The target was a DNA-binding transcriptional regulator of the PadR family, possibly a single domain of it.

Target sequence: MSNSNLIKGSLQTIILKLLEENEKMYGYEITQKVKELTAGEIKITEGALYPALHKLEAEGLLTTEIQQVDNRVRKYYSLTKDGQKEVSSKLAELQAFVENMQRIINPGLKPELGF

Starting binder, a 94-residue minibinder: DLIRTLREILDSGKPPILRVEFRPDPNEDRARVRLYRDGNLLEEMTVSREEMEEIIDEVLAIFPEDGNYVIVFEDEDEVFSIVLVPEEEANALQ

The two are predicted to dock like this:
């Protein structure tokens, strides 16, 4: 649970990045993808995920599509044009933050300039 | 089932305050899901954790987003709730 608390401040950026790489996703797919990418170390709770999705949609960064899958209605999220423009900026901010944290934790190491 | 009940309420006119409450079991692959109408329990079920996640998606797909309603998320004490509130009542709660 402590890793999940640390990720809350970056959750919107993570959602935007996943939707940039996967044209559309529904909420459960997003939680499963984060779990897979982090080998189960990070589990996003429903209470963190769905408010973040709702806020991003309200800000015009996501749009939704309702589809019927196997007699169930499913709500998919995808990036708007504004969301696509915002992803790069938010990723750069997060990357800079990570690099600064690495400098604090490992003061003898310098991050590679090109990632 | 709970989703059918929710659709019928939403189709029958202006809905009251609707709450769908999700309580996953910390030790078992189960969750309790409860539907309330104006604070009164209408339905409850026990489902798998995966099925709870699918129900969350379905609720969010059918709850109206037309400006006459506000969706409120609550997350306290291992309980996650999605609450649909008519805009007039949401303003009064502010």
């Amino acid at each position: 649970m402590s890793n999940s608390n640390l990720i809350k401040g970056s959750l919107q950026t993570i959602i935007l990045k996943l939707l940039e790489e996967n044209e559309k996703m529904y909420g459960y797919e997003i939680t499963q993808k984060v779990k897979e990418l982090t080998a189960g170390e990070i589990k996003i709770t429903e209470g963190a995920l769905y408010p973040a999705l709702h806020k991003l949609e309200a800000e015009g960064l996501l749009t939704t599509e309702i589809q019927q899958v196997d007699n169930r209605v499913r709500k998919y999220y995808s990036l708007t044009k504004d969301g696509q423009k915002e992803v790069s900026s938010k990723l750069a901010e997060l990357q800079a933050f990570v690099e600064n944290m690495q400098r604090i934790i490992n003061p003898g190491l310098k991050p590679e300039l090109g990632f | 089932d709970l989703i059918r009940t929710l659709r019928e309420i939403l189709d029958s006119g202006k809905p009251p305050i609707l709450r769908v409450e999700f309580r996953p079991d910390p030790n078992e692959d189960r969750a309790r899901v409860r539907l309330y109408r104006d604070g009164n329990l209408l339905e409850e079920m026990t489902v798998s954790r995966e099925e709870m996640e699918e129900i969350i998606d379905e609720v969010l797909a059918i709850f109206p987003e037309d400006g006459n309603y506000v969706i409120v998320f609550e997350d306290e004490d291992e309980v996650f709730s999605i609450v649909l509130v008519p805009e007039e009542e949401a303003n009064a709660l502010q």

All structures and outcomes here were computed by a model, and none has been tested experimentally.

The first candidate carried I56R, in the binder's second helix, and was predicted to be strongly deleterious. I56 had rested against the target's E46 and Y50, but with arginine the model could not place the binder reliably. Although arginine could in principle pair with E46, the site probably needed a compact, nonpolar side chain. The starting binder remained the best design so far.

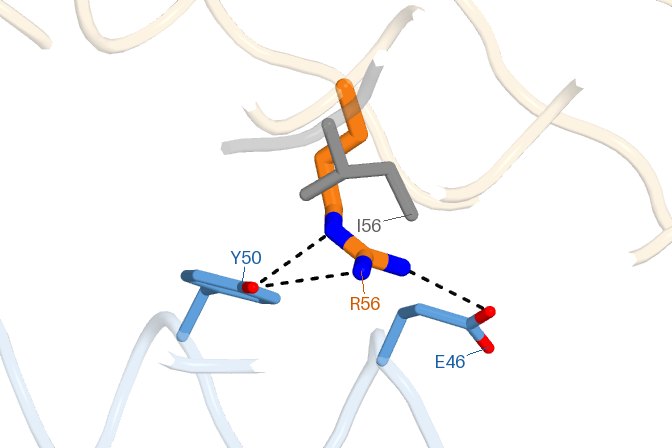
I56R beside the target's E46 and Y50, with the old side chain in gray, the new one in orange and target residues in blue. Here and below, any dashes link polar atoms that lie close in one sampled model; some don't hold up in repeat predictions, and the text doesn't count them.

R7M, in the binder's first helix, was predicted to be neutral. The arginine had only grazed the target's V73, and methionine made no lasting contact, so there was apparently little to gain or lose. It was not kept.

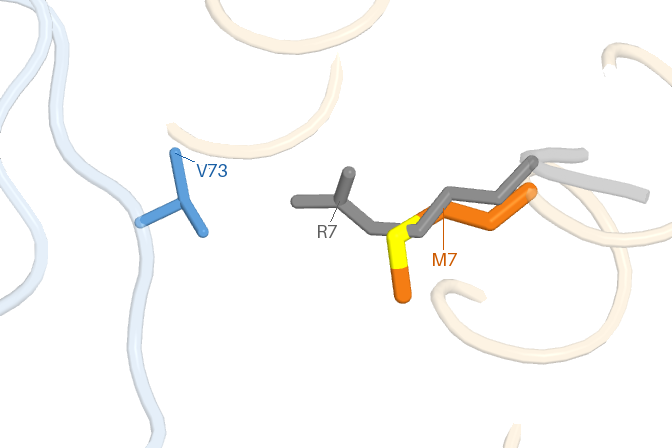
R7M and the target's V73.

With R49A, in the second helix, the binder was about as likely to bind as before, by the model. Alanine gave up the salt bridge to the target's E46, while binder E50 formed one with target R72. Either the original bridge mattered little or the new one compensated. R49 stayed.

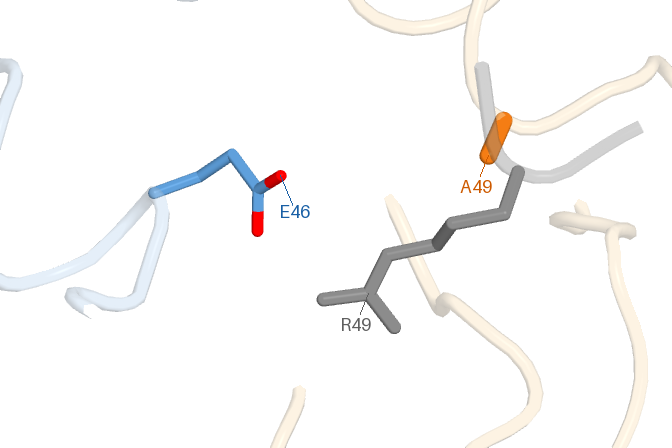
R49A and the target's E46.

The next candidate combined E53F and I56L, both in the second helix, and was predicted to improve binding. E53 had touched the target's Y28 and E46, putting one negative charge beside another. Phenylalanine removed that likely repulsion and extended the contact to target G27, T31 and Y50. L56 kept the same partners as isoleucine. Elsewhere, binder D57 gained a hydrogen bond to the backbone of target K75, binder P24 and F80 reached target E46 and P51 respectively, and binder E65 lost its salt bridge to K75. This became the best design so far, with both substitutions carried forward.

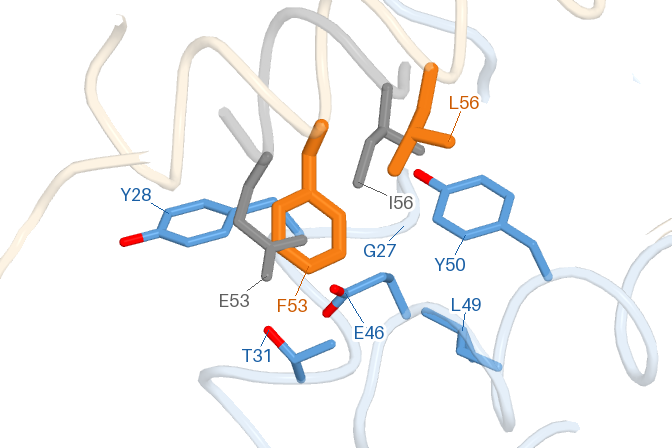
E53F and I56L among the target's G27, Y28, T31, E46, L49 and Y50.

P15N in a loop, D75P in the fourth strand and V79I in the fifth were together expected to hurt. Binder positions 15 and 79 had no stable target contact before or after, and P75 lay against the target's G47 as aspartate had. The contacts did not explain the result, though proline, lacking a backbone NH, may have disturbed the sheet. All three were dropped.

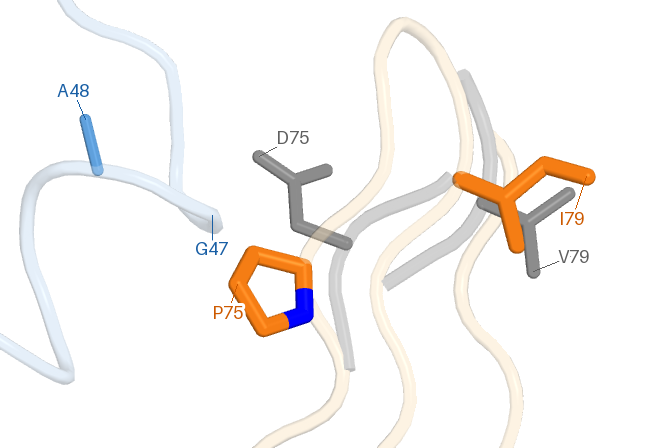
D75P and V79I with the target's G47 and A48.

E50D in the second helix, paired with F73Y in the fourth strand, was predicted to impair binding. Locally both looked like gains: D50 added a hydrogen bond to the target's Y28, and Y73 touched target Y50 as well as P51 and H54. New salt bridges appeared too, but binder D57 lost its hold on target K75. That loss may have outweighed the additions, and the pair was set aside.

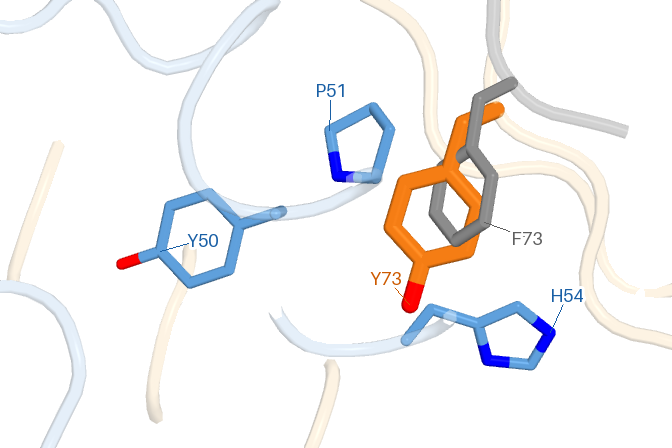
F73Y with the target's Y50, P51 and H54.

A candidate with E54G, E58K and F73H was far less likely to bind, by the model, and had no dependable bound structure. Binder E54 had formed a salt bridge with target R72, binder E58 had touched target V73, and binder F73 had covered target P51 and H54. Glycine tends to weaken a helix, lysine brought positive charge toward a basic target strand, and histidine made the ring more polar. Any of these could have contributed, and none was retained.

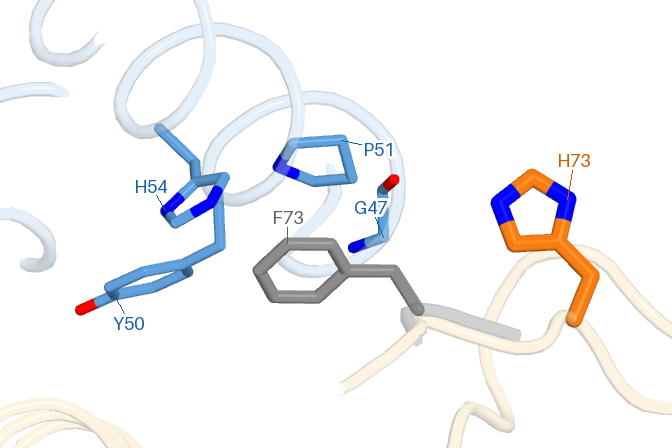
F73H, laid onto the earlier design's pose, with the target's G47, Y50, P51 and H54.

D57K, L60D and F73S in combination were predicted to be highly deleterious. The model again found no convincing placement. Binder D57 had hydrogen-bonded to the target's Y50 and the K75 backbone, interactions that lysine was unlikely to reproduce beside a positive residue. The other substitutions replaced the binder's nonpolar cover for target Y50, P51 and H54 with small polar groups. The candidate was discarded with the causes unresolved.

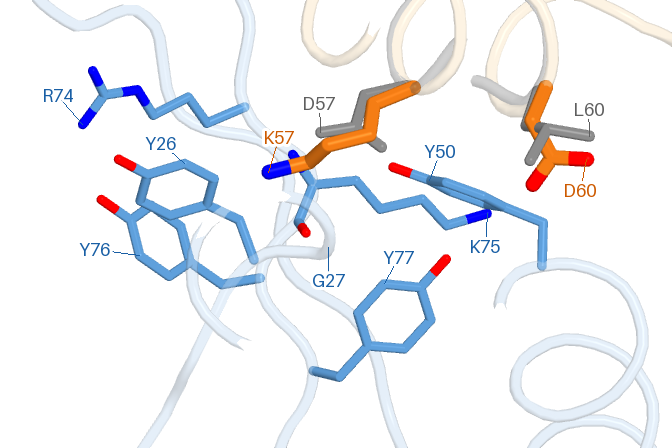
D57K and L60D, laid onto the earlier design's pose, with the target's Y26, G27, Y50 and R74 to Y77.

E51I in the second helix and F80L in the fifth strand were jointly expected to hurt. E51 had merely brushed the target's R72, and isoleucine made no regular contact. F80 had spanned target E46, G47, Y50 and P51, whereas leucine reached only E46 and G47. The reduced coverage was a plausible cause, although this pair could not establish it. Neither was kept.

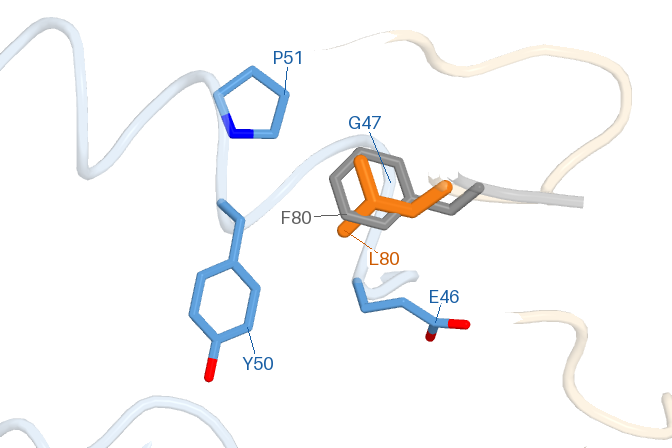
F80L with the target's E46, G47, Y50 and P51.

L56I, restoring the starting residue, was predicted to be beneficial. Both isomers touched the target's E46 and Y50, so the contacts did not explain the preference; isoleucine's branching near the backbone may simply have fitted better. This candidate became the best design so far. It differed from the start only by E53F, which could now be credited with the earlier gain.

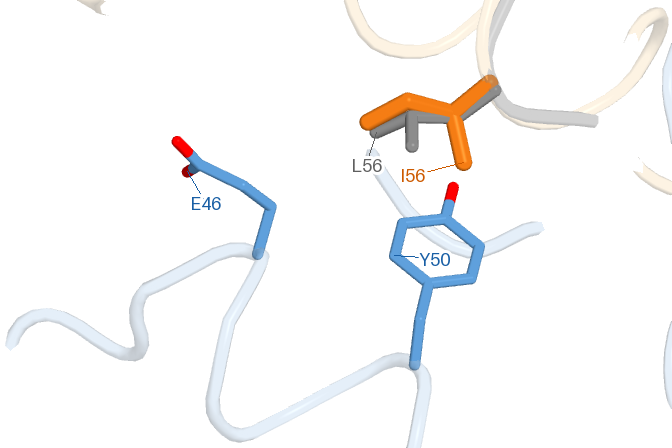
L56I beside the target's E46 and Y50.

Combining E54L with D57K was predicted to impair binding severely, and no trustworthy complex emerged. Binder E54 had paired with target R72, and binder D57 had hydrogen-bonded to target Y50 and the K75 backbone. Removing both acids and adding a lysine probably made the helix a poor partner for the target's R72, R74 and K75. Both acids stayed.

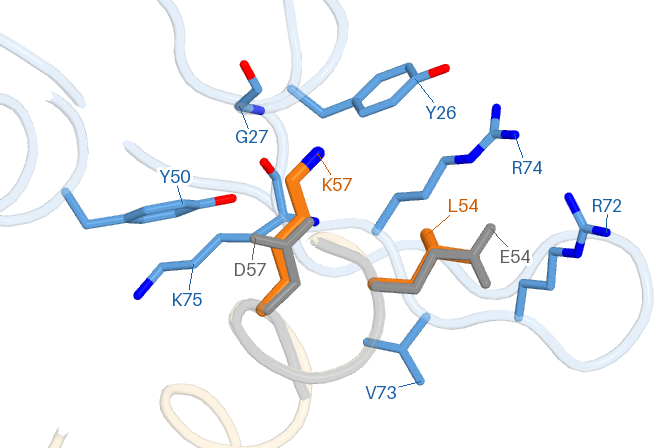
D57K and E54L, laid onto the earlier design's pose, with the target's Y26, G27, Y50 and R72 to K75.

E50L, E54W and L60W, all in the second helix, were expected to hurt a great deal. L50 still met the target's Y28. W54 lost the salt bridge to target R72 but spread from V69 to R74, and W60 reached target H54, K75 and Y77 besides Y50. Meanwhile, the contacts of binder I56 with target E46 and binder F80 with target P51 disappeared, as did the hydrogen bond from binder D57 to target Y50. The bulky rings may have displaced the center of the interface, and the candidate was dropped.

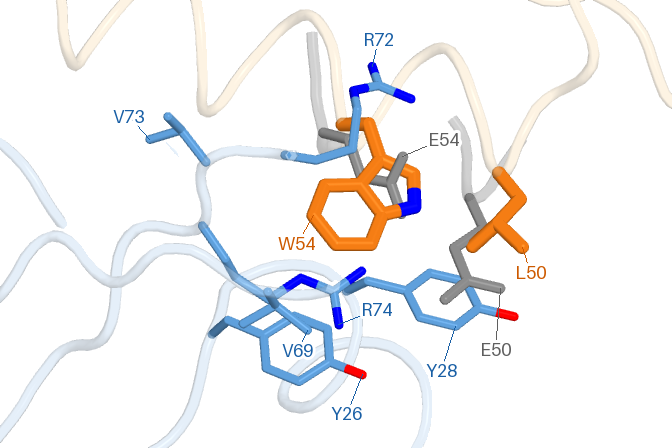
E54W and E50L with the target's Y26, Y28, V69, R72, V73 and R74.

F53H on its own was predicted to be neutral. Histidine gave up the target's G27 and T31, stayed against Y28, E46 and Y50, and hydrogen-bonded to the last two. Binder D57 lost its hydrogen bond to target Y50, and binder L60 lost touch with that residue. The new polar interactions seemed to balance the losses, and F53 stayed in the best design so far.

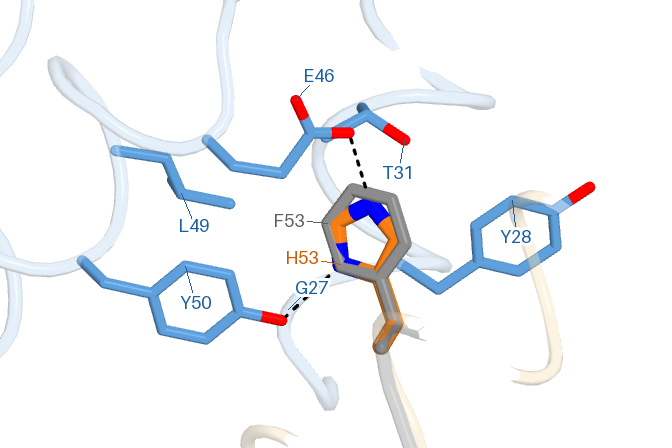
F53H among the target's G27, Y28, T31, E46, L49 and Y50.

L60S made the binder less likely to bind, by the model. Leucine had leaned on the target's Y50, while serine only skimmed target K75, and binder F80 slipped off target P51. Since the previous candidate had lost the leucine's Y50 contact without a net penalty, leucine may also have helped by supporting the helix or its neighbors. L60 was retained.

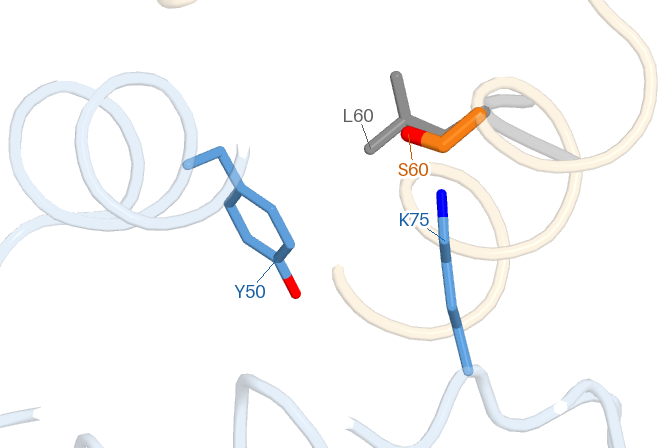
L60S with the target's Y50 and K75.

The next candidate, with P24R in the first strand, R49K and F80L, was expected neither to help nor to hurt. R24 kept proline's contact with the target's E46 and added a salt bridge, while K49 lost the one arginine had made. L80 touched target E46, G47 and Y50 but missed P51. The salt bridge had in effect moved to another binder position, and the set was not adopted.

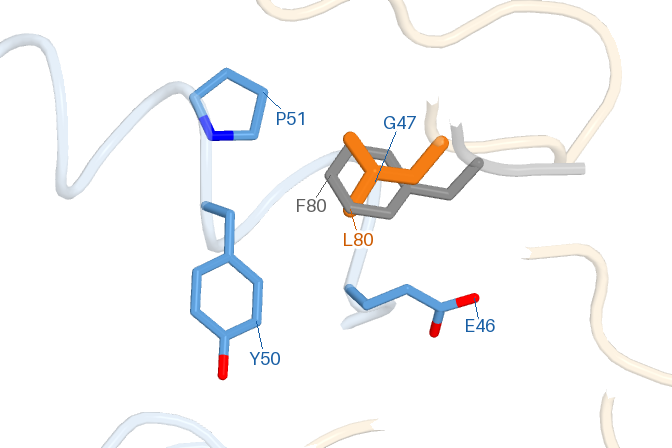
F80L, from the candidate with P24R and R49K, beside the target's E46, G47, Y50 and P51.

Tested alone, F80L was predicted to be deleterious. Leucine again fell short of the target's P51, and binder I56 lost contact with target E46. The broad phenyl ring probably covered the flat surface around target G47 better, which suggested that the accompanying substitutions in the previous candidate had offset a real cost. F80 stayed.

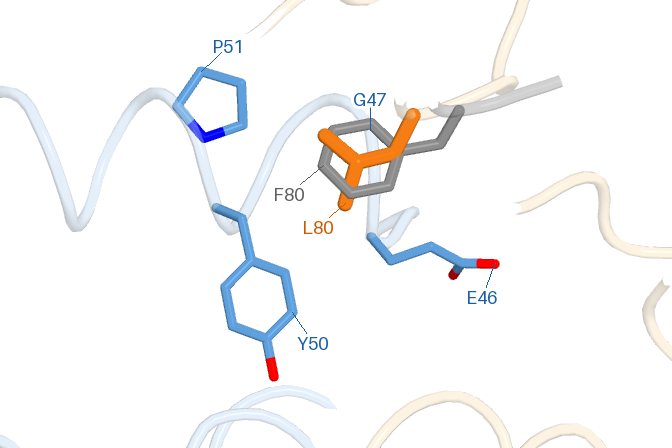
The single substitution F80L beside the target's E46, G47, Y50 and P51.

E50K, the loop substitution E65M and F80L together left predicted binding about unchanged. K50 stayed against the target's Y28, though near the like charge of target R74. Where E65 had grazed target K75, methionine settled against target H54, E57 and A58, and binder I71 also reached H54. This added patch may have made up for L80 again missing target P51. Nothing was carried forward.

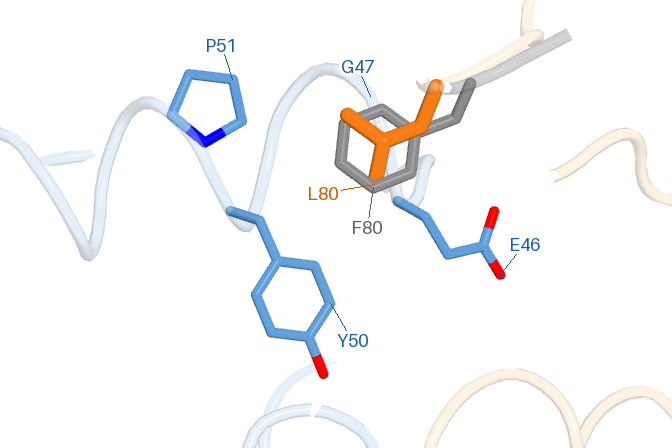
F80L, from the candidate with E50K and E65M, beside the target's E46, G47, Y50 and P51.

The loop substitution E28S, along with E50R and F53H, was predicted to improve binding. Binder position 28 had no lasting target contact in either form. R50 lay against the target's Y28, whose ring can suit arginine's flat, charged end, despite the nearby target R74. H53 hydrogen-bonded to target E46 and Y50 and now also to the Y28 backbone, while binder D57 and L60 let go of Y50. Because F53H alone had been neutral, the gain presumably involved one or both of its companions. All three entered the best design so far.

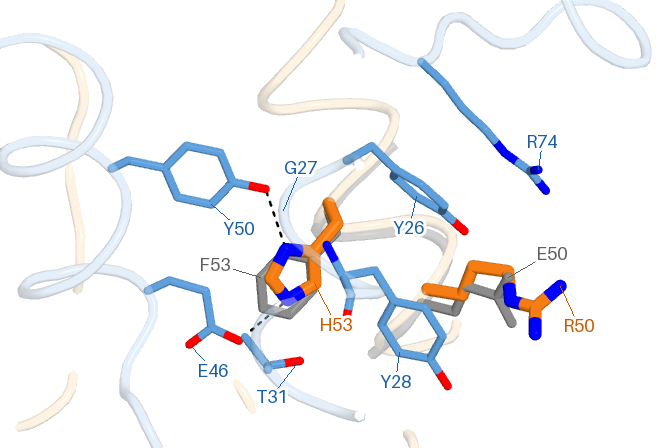
F53H and E50R with the target's Y26, G27, Y28, T31, E46, Y50 and R74.

A candidate with E54D, I56L and F80M was predicted to be strongly deleterious. Binder E54 had by now been touching target R72 and forming its salt bridge with target R74, and the shorter aspartate hardly reached either. L56 kept its partners but had already been less favored than isoleucine. M80 held target G47 and Y50 while losing E46 and P51. These conservative changes may each have loosened the fit, and they were not kept.

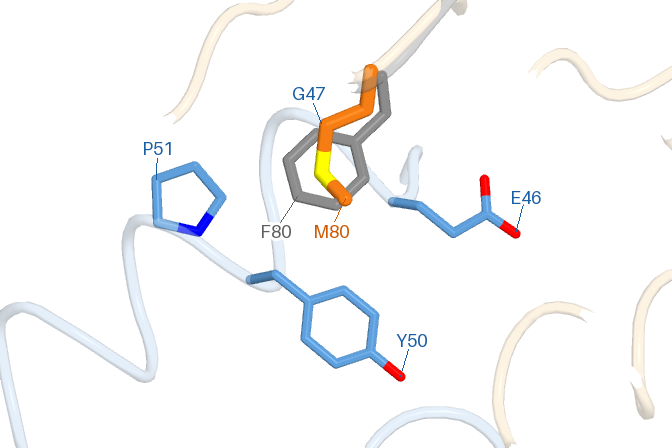
F80M with the target's E46, G47, Y50 and P51.

The best design overall carried E28S, E50R and E53H relative to the start. It was predicted to be much more likely to bind than the starting binder, and its interface was modelled with confidence.

Final sequence: DLIRTLREILDSGKPPILRVEFRPDPNSDRARVRLYRDGNLLEEMTVSRREMHEIIDEVLAIFPEDGNYVIVFEDEDEVFSIVLVPEEEANALQ

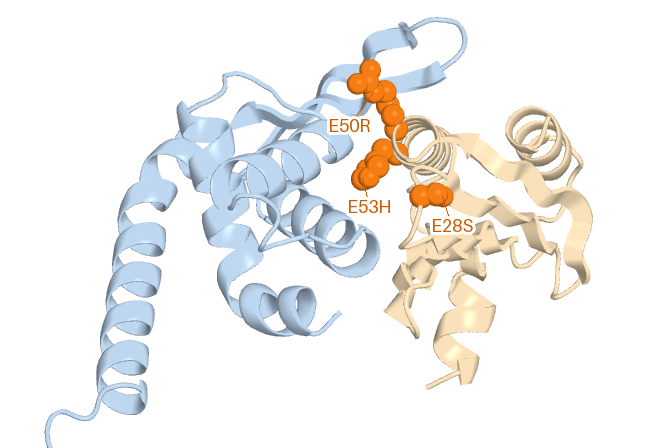
The whole final complex, with the target in pale blue, the binder in pale orange and the side chains that differ from the start as orange spheres.

For this target, the predictions favored close coverage of the helical surface running through E46, G47, Y50, P51 and H54. On the binder, that meant isoleucine at 56 rather than leucine or arginine, phenylalanine at 80 rather than leucine, and leucine at 60 rather than serine. Binder position 53, beside target E46 and Y28, favored an uncharged ring, either phenylalanine or a hydrogen-bonding histidine, over glutamate. Arginine at binder position 50 suited target Y28 in the final combination, though its own contribution was not isolated.

The predictions also favored keeping binder E54 and D57 opposite the target's basic strand from R72 to K75, and binder F73 over target P51 and H54. These were only ever changed in combinations, but every such candidate fared worse. Binder positions 7 and 49 were tolerant of the replacements tried. The changes to avoid, by the model, were charge at 56, smaller side chains at 60 or 80 and, less certainly, lysine at 57, proline at 75 and tryptophans that added peripheral contacts at the expense of central ones.